Interviewer: How does a small protein grip a surface where exposed hydrophobic side chains sit among acidic ones and the backbone of a strand lies open to pairing? That is the problem posed by the biotin carboxyl carrier protein of acetyl-CoA carboxylase.

The target sequence: MQQEELKELLAIFDQSTLTEFDLKDGTFELYFNKTAAARSQAGQVNNTGQTQAAEPTVEPTANTQTTTQQTVQSVQAQTTETAKETVAGTDIVSPIVGVVYLRPAPEKEDFKKVGDHVEAGEVVCIVEAMKVMNEITSDVSGEIVEVLVENEQVVEFDQPLFRVKEG

The starting minibinder: DYLASMIQRLPSAMFRILRRRLDRRHYRRFKREFARRWRAFRREPASERTMRRFFFELLALFIRAASRKGAGPDRGVLRPDLGNQ

The two are predicted to dock like this:
């Protein structure tokens, strides 16, 4: 069973443009390499992979040497682009990677929409990760001025979900 | 439950690495593809088989997304380390 999944994964790697994939987690390692130097796998996986596609073809060694000089072209034209719109309000962000749900059930209305008032501590959406539902609450009271995500969208750590104008 | 632990940690590593590797269009596509697999996994009963299959599908997605043709010298190498994150 594990062998068939490993064979499929190796085929996907073989068709990819990657030349090396090295997943480590403690003592577990899953290692694929298409270059001339193959290594044995570590961990619990089988050794039936194609760790060495024998390629007797060598690259021609056309070495044109000569370190070329590089003029430092350091342009600092855009170092002041950290301007922020402080008038835009406060963003409510996701504390985890997961899938956002804007409503408590598919047939119900959204928790909040643009124009709704929200109180500090009030639930505005749910982010689900690994079957654990995380209710996302607002840290501030105010009006929702923008919903920055769509229902069932994947969100990242610290990704803005809502913008709230305090008040 | 070692497999469940890896499945919890793998997505963060995938998003961290791919955010820096992919342009905006390919990263957005990756997010949609991840969400589709996540929703499918969520509908299945939790079992060793379903978690193993989901882990495999995530690795497959990771390899395919990271294999976008690009100019960088390191784009052929992908070394996620879940224990060091």
């Amino acid at each position: 069973m594990q062998q068939e999944e490993l064979k499929e994964l190796l085929a996907i790697f073989d068709q990819s443009t990657l030349t090396e994939f090295d997943l480590k987690d403690g003592t577990f390692e899953l290692y694929f390499n298409k270059t001339a130097a193959a290594r044995s796998q570590a961990g619990q996986v089988n050794n039936t992979g194609q760790t060495q596609a024998a390629e007797p073809t060598v690259e021609p060694t056309a070495n044109t040497q000569t370190t070329t000089q590089q003029t430092v072209q350091s342009v600092q034209a855009q170092t002041t682009e950290t301007a922020k719109e402080t008038v835009a309000g406060t963003d409510i962000v996701s504390p985890i990677v997961g899938v956002v749900y804007l409503r408590p059930a598919p047939e119900k209305e959204d928790f909040k929409k643009v124009g709704d008032h929200v109180e500090a501590g009030e639930v505005v959406c749910i982010v689900e990760a690994m079957k654990v539902m995380n209710e996302i609450t607002s840290d501030v009271s105010g009006e929702i001025v923008e919903v920055l995500v769509e229902n069932e969208q994947v969100v990242e750590f610290d990704q803005p979900l809502f913008r709230v104008k305090e008040g | 439950d070692y497999l469940a632990s890896m499945i919890q940690r793998l997505p963060s590593a995938m998003f961290r690495i791919l955010r820096r590797r992919l342009d905006r269009r390919h990263y957005r596509r990756f997010k949609r593809e991840f969400a589709r697999r996540w929703r499918a996994f969520r509908r299945e009963p939790a079992s060793e088989r379903t978690m193993r299959r989901f882990f495999f599908e995530l690795l497959a997605l990771f390899i395919r997304a990271a294999s976008r043709k690009g100019a960088g010298p390191d784009r052929g190498v992908l070394r996620p380390d879940l224990g060091n994150q």

Designer: The binder meets it with three helices and a short strand. Every structure and outcome here is computed, and none is measured.

Interviewer: What does the binder variant R39H+L78N do?

Designer: It is predicted to impair binding, and no reliable pose emerges. Originally, binder Arg39 forms a salt bridge with target Glu152, while Leu78 in the strand rests against target Leu18 and Phe21. A shorter histidine or a polar asparagine could each plausibly undo that fit.

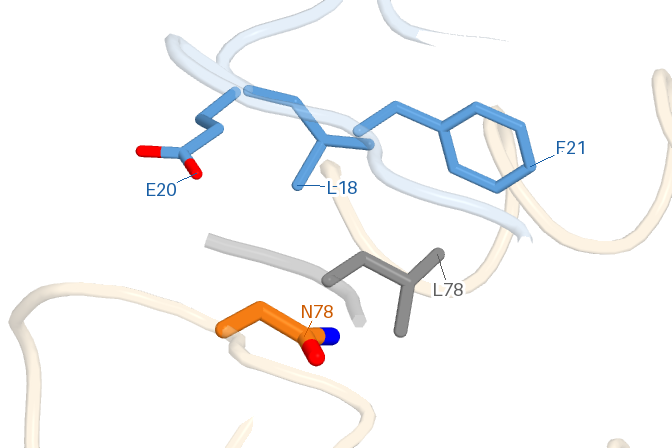
L78N near target Leu18, Glu20 and Phe21, with the old side chain gray, the new one orange and the target's residues blue. Throughout, dashed lines are the polar contacts of just the one model drawn; the text goes by what most predictions agree on, which may be fewer bonds.

Interviewer: And H26G?

Designer: The modelled interface is essentially unchanged. Neither residue engages the target from this spot in the second helix, so the starting design remains the running best.

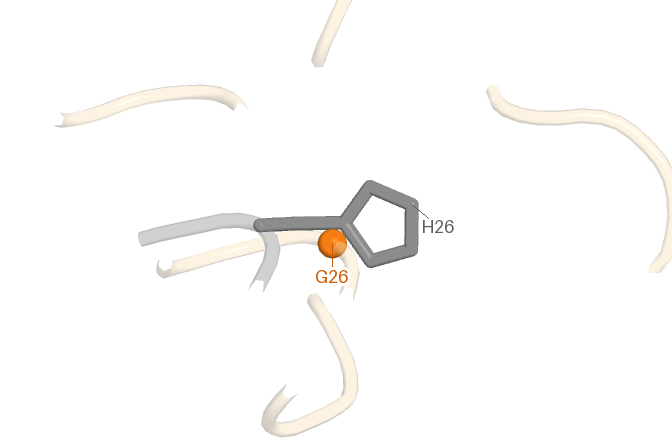
H26G, with no target residue near enough to draw.

Interviewer: What about I7V+R53M?

Designer: Predicted binding stays level, and neither is kept. Valine in the first helix preserves isoleucine's contact with target Met130, and binder position 53 only grazes target Glu5 either way.

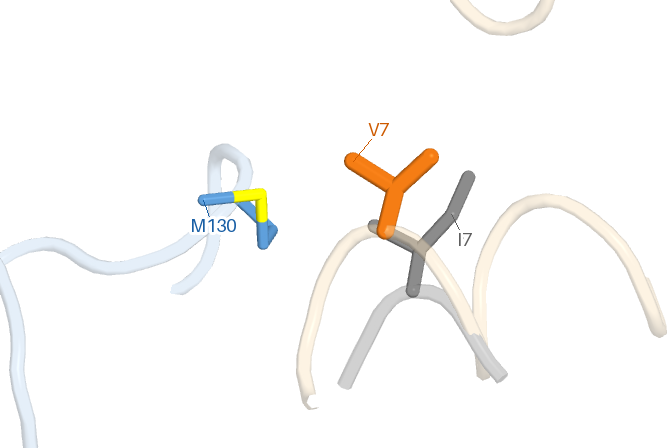
I7V beside target Met130.

Interviewer: How does R9L+R21Q+K31A+D81N fare?

Designer: It is expected to be a weaker binder, with no trustworthy pose. Leucine cannot replace binder Arg9's salt bridge to target Asp25. The other replaced residues only brush the target, making R9L the natural suspect, though it isn't isolated.

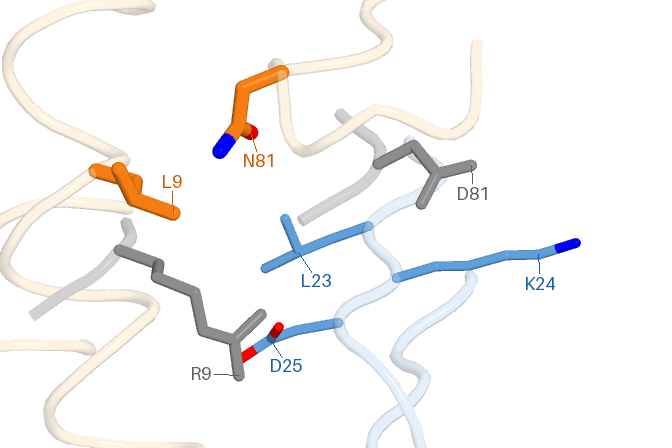
R9L and D81N near target Leu23, Lys24 and Asp25.

Interviewer: What happens with A60G+P80V?

Designer: The modelled interface improves, making this the running best. Unlike proline, binder Val80 has a backbone NH to donate, and it adds pairing with target Asp22 while retaining that with Lys24. Position 60 stays marginal to the interface, so better strand pairing is the likelier explanation.

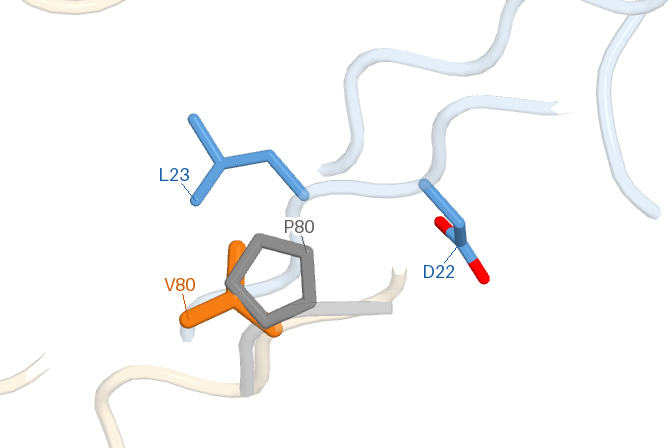
P80V beside target Asp22 and Leu23.

Interviewer: And M6R+F56Y+G76R+G83H?

Designer: This is predicted to improve binding, and all four carry forward. Binder Arg6 keeps methionine's contact with target Phe28 and adds a salt bridge to Asp25. In the binder's loops, His83 hydrogen-bonds to that aspartate and Arg76 leans against target Thr19. Tyr56 retains phenylalanine's contacts. The pose also shifts and binder Tyr2 releases Asp25, so the credit can't be apportioned.

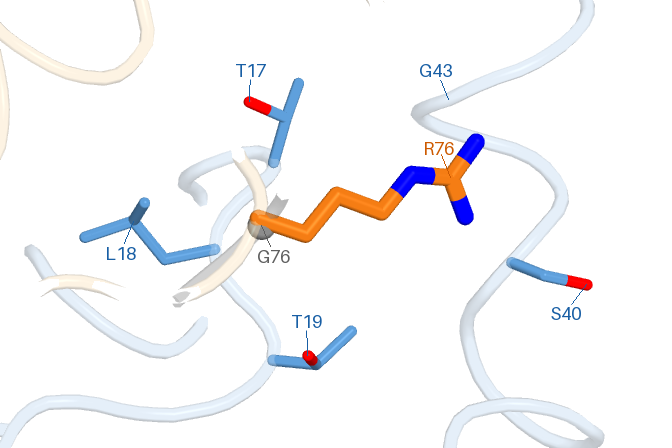
G76R with nearby target residues, including Thr17, Leu18 and Thr19.

Interviewer: What does I17T+R39K give?

Designer: No real change in predicted binding, so the running best stands. In this pose, neither binder position holds a lasting contact before or after substitution.

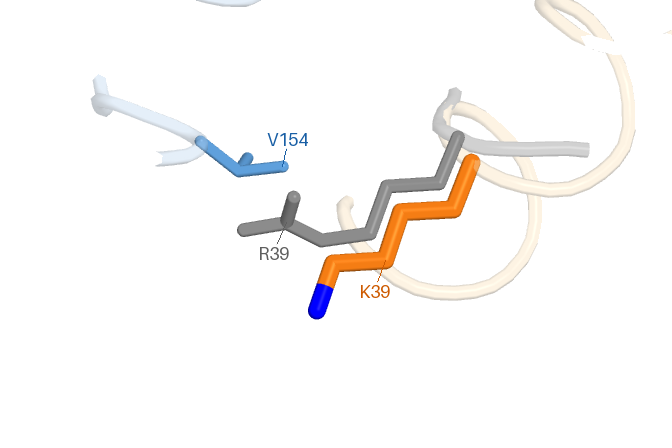
R39K near target Val154.

Interviewer: And P11A+R39K?

Designer: That variant is expected to be a stronger binder and becomes the running best. Binder Ala11 reaches target Val97, which proline didn't, and nearby Gln8 hydrogen-bonds to that valine's backbone. Binder Lys39 now meets target Val99 and the backbone of Glu152. Since R39K gave no gain alongside I17T, removing proline from the first helix may be what lets these contacts settle.

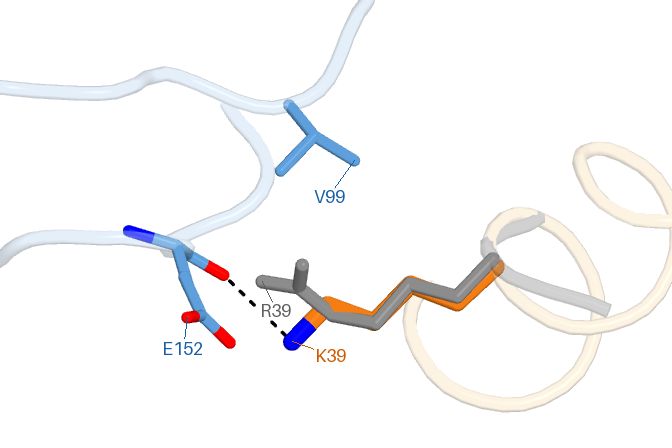
R39K with target Val99 and Glu152.

Interviewer: How about R21W+R53L+R76A+R79M?

Designer: The modelled interface deteriorates. Binder Met79 still touches target Glu20 but loses arginine's salt bridge, and Ala76 keeps the backbone bonds without the side-chain contact to target Thr19. Binder Trp21 finds no partner, while Leu53 meets target Glu5. Stripping four arginines probably suits this acidic target poorly.

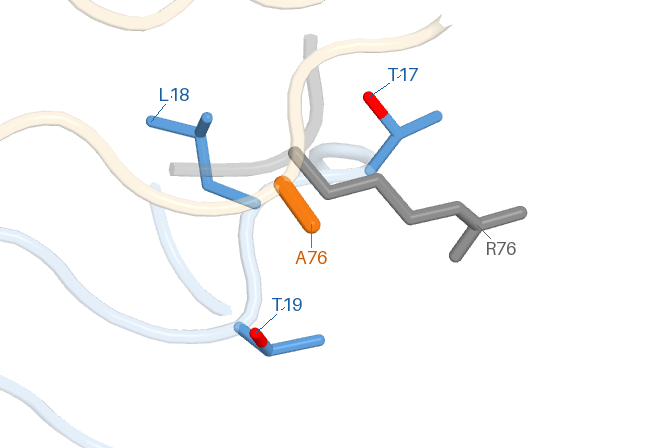
R76A near target Thr17, Leu18 and Thr19.

Interviewer: What comes of A11L+F55Q+L59F+A66V?

Designer: A weaker binder is expected. In the third helix, Gln55 gives up phenylalanine's contact with target Phe28, although Phe59 extends to target Phe28 and Leu30, and Val66 reaches target Leu18. Binder Leu11 still meets target Val97, but Gln8 and Trp38 stop packing there. The extra bulk may disturb the fit.

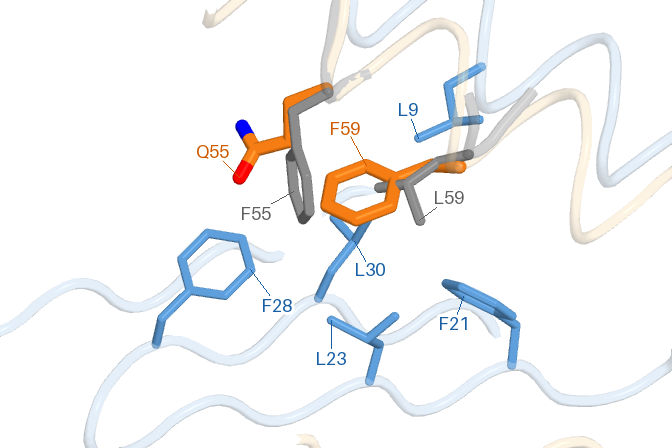
L59F and F55Q among target Leu9, Phe21, Leu23, Phe28 and Leu30.

Interviewer: And A11P+R76G?

Designer: Together they are predicted to impair binding. Binder Pro11 and Gln8 both lose target Val97, while Gly76 keeps its backbone bonds but has no side chain to lay against target Thr19. That fits the earlier reading of position 11, although either reversal could contribute.

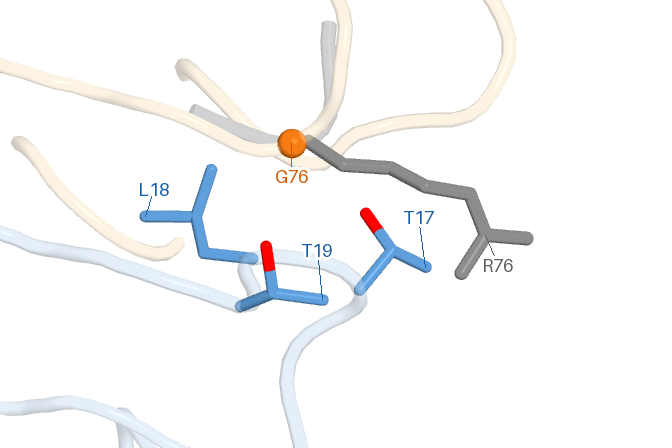
R76G near target Thr17, Leu18 and Thr19.

Interviewer: What does A46F do?

Designer: It improves the modelled interface and joins the running best. Alanine in this binder loop touches only target Lys131, whereas phenylalanine also covers Met130, which binder Trp38 relinquishes. This lone substitution earns the credit, probably because a broad ring suits methionine and the hydrocarbon stem of lysine.

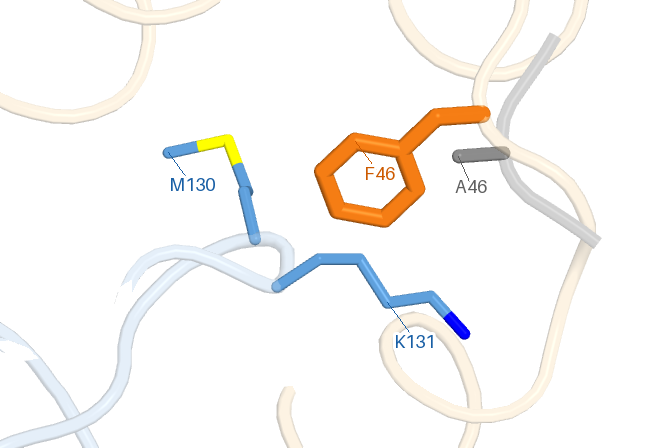
A46F against target Met130 and Lys131.

Interviewer: How does R42Y+V77P turn out?

Designer: It is expected to be a much weaker binder. Binder Arg42 has a salt bridge to target Glu128 and a hydrogen bond to Tyr101. Tyrosine trades these for a neutral bond to Glu128 and contact with Val99. Binder Pro77 still touches target Glu20, but neighbouring Arg76 loses backbone bonds to Thr19 and Glu20. Both lost charge and a distorted strand could matter.

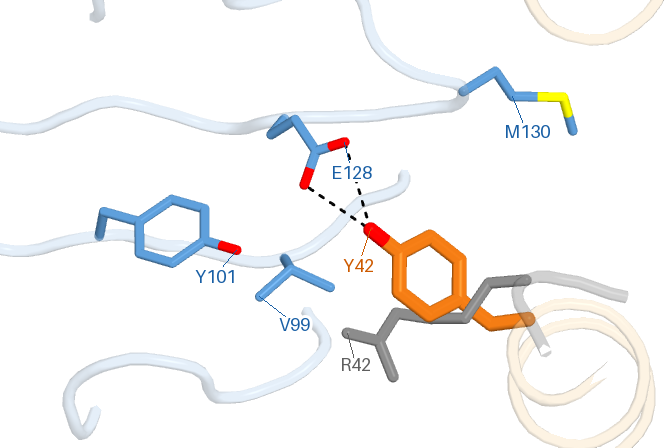
R42Y with target Val99, Tyr101, Glu128 and Met130.

Interviewer: And K39V+G60W?

Designer: Here the modelled interface deteriorates. Binder Val39 loses lysine's contacts with target Glu152 and Val154, presumably being too short. Trp60 presses against target Ile12, which glycine only skims, but the added bulk is either insufficient compensation or itself awkward.

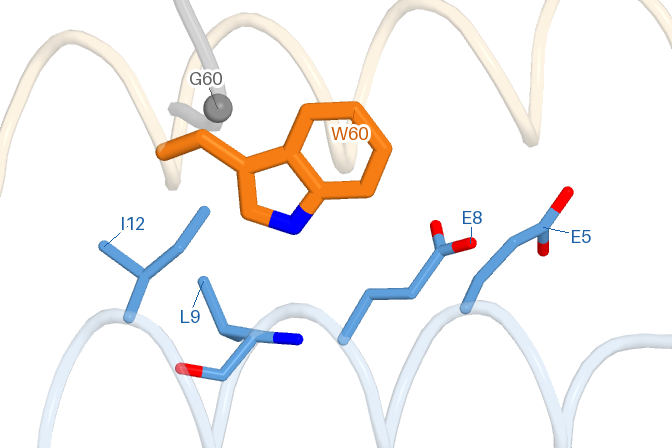
G60W beside target Glu5, Glu8, Leu9 and Ile12.

Interviewer: What about F46D+H83N?

Designer: The pair is predicted to impair binding. Binder Asp46 leaves target Met130 and scarcely reaches Lys131, despite the opposite charge. Binder Asn83 preserves the hydrogen bond to target Asp25 but not histidine's packing. Both losses suggest that the rings' surface matters.

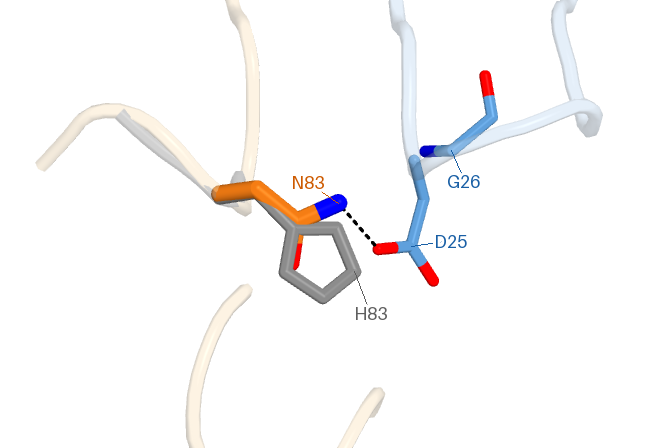
H83N near target Asp25 and Gly26.

Interviewer: What follows from I7V+D81V?

Designer: The modelled interface deteriorates sharply. Binder Val7 still contacts target Met130, but Val81 draws away from target Lys24, and binder His83 loses its hydrogen bond to Asp25. I7V was tolerated earlier, so suspicion falls on removing an acid beside that lysine. These modest contact changes don't fully explain so large a drop.

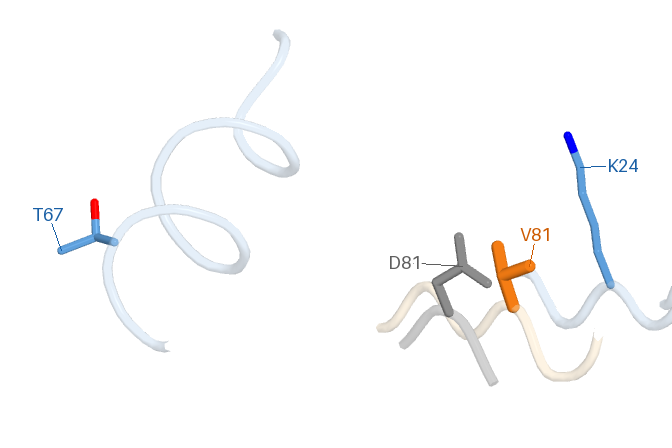
D81V with target Lys24 and Thr67.

Interviewer: And R6M+F46D+G60A+R76G?

Designer: This is predicted to impair binding severely. Binder Met6 loses the salt bridge to target Asp25 and the contact with Phe28, Asp46 abandons target Met130, and Gly76 gives up side-chain contact with target Thr19. Ala60 stays peripheral. The losses probably accumulate across the site.

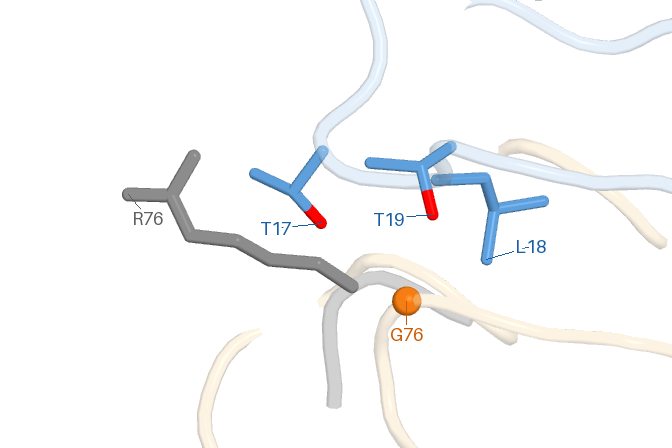
R76G beside target Thr17, Leu18 and Thr19.

Interviewer: Which design comes out best overall?

Designer: The one carrying M6R+P11A+R39K+A46F+F56Y+A60G+G76R+P80V+G83H. It is expected to be a much stronger binder than the start, and its interface is modelled with confidence.

Its sequence: DYLASRIQRLASAMFRILRRRLDRRHYRRFKREFARRWKAFRREPFSERTMRRFFYELLGLFIRAASRKGAGPDRRVLRVDLHNQ

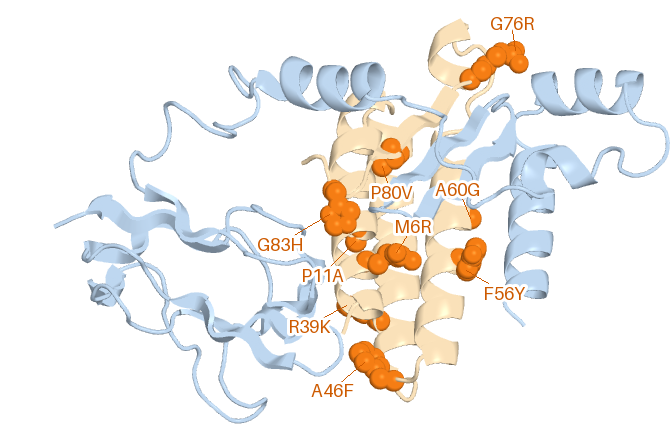
The final complex, with the target pale blue, the binder pale orange and side chains that differ from the start as orange spheres.

Interviewer: So what does this target want from a binder?

Designer: The predictions favor a strand, binder positions 76 to 82, paired with the target's backbone from Thr19 to Lys24, with hydrophobic Leu78 and Val80 along it. Beside it, binder Tyr56, Leu59 and Ile63 cover the patch around target Leu9, and Phe55 meets target Phe28. Elsewhere, a small Ala11 and aromatic Phe15, Phe34 and Trp38 surround target Val97, while the ring of binder Phe46 covers target Met130.

They also favor long, basic side chains facing the target's acids: binder Arg6 and Arg9 at Asp25, Arg79 at Glu20, Arg42 at Glu128 and Arg19 at Glu156. Binder Lys39 reaches the backbone of target Glu152, His83 bonds to target Asp25, and Asp81 seems worth keeping beside target Lys24.

Most evidence comes from combined substitutions, but it argues against proline at binder positions 11, 77 and 80, aspartate at 46, polar replacements at 55 and 78, and trading salt bridges for hydrophobic bulk.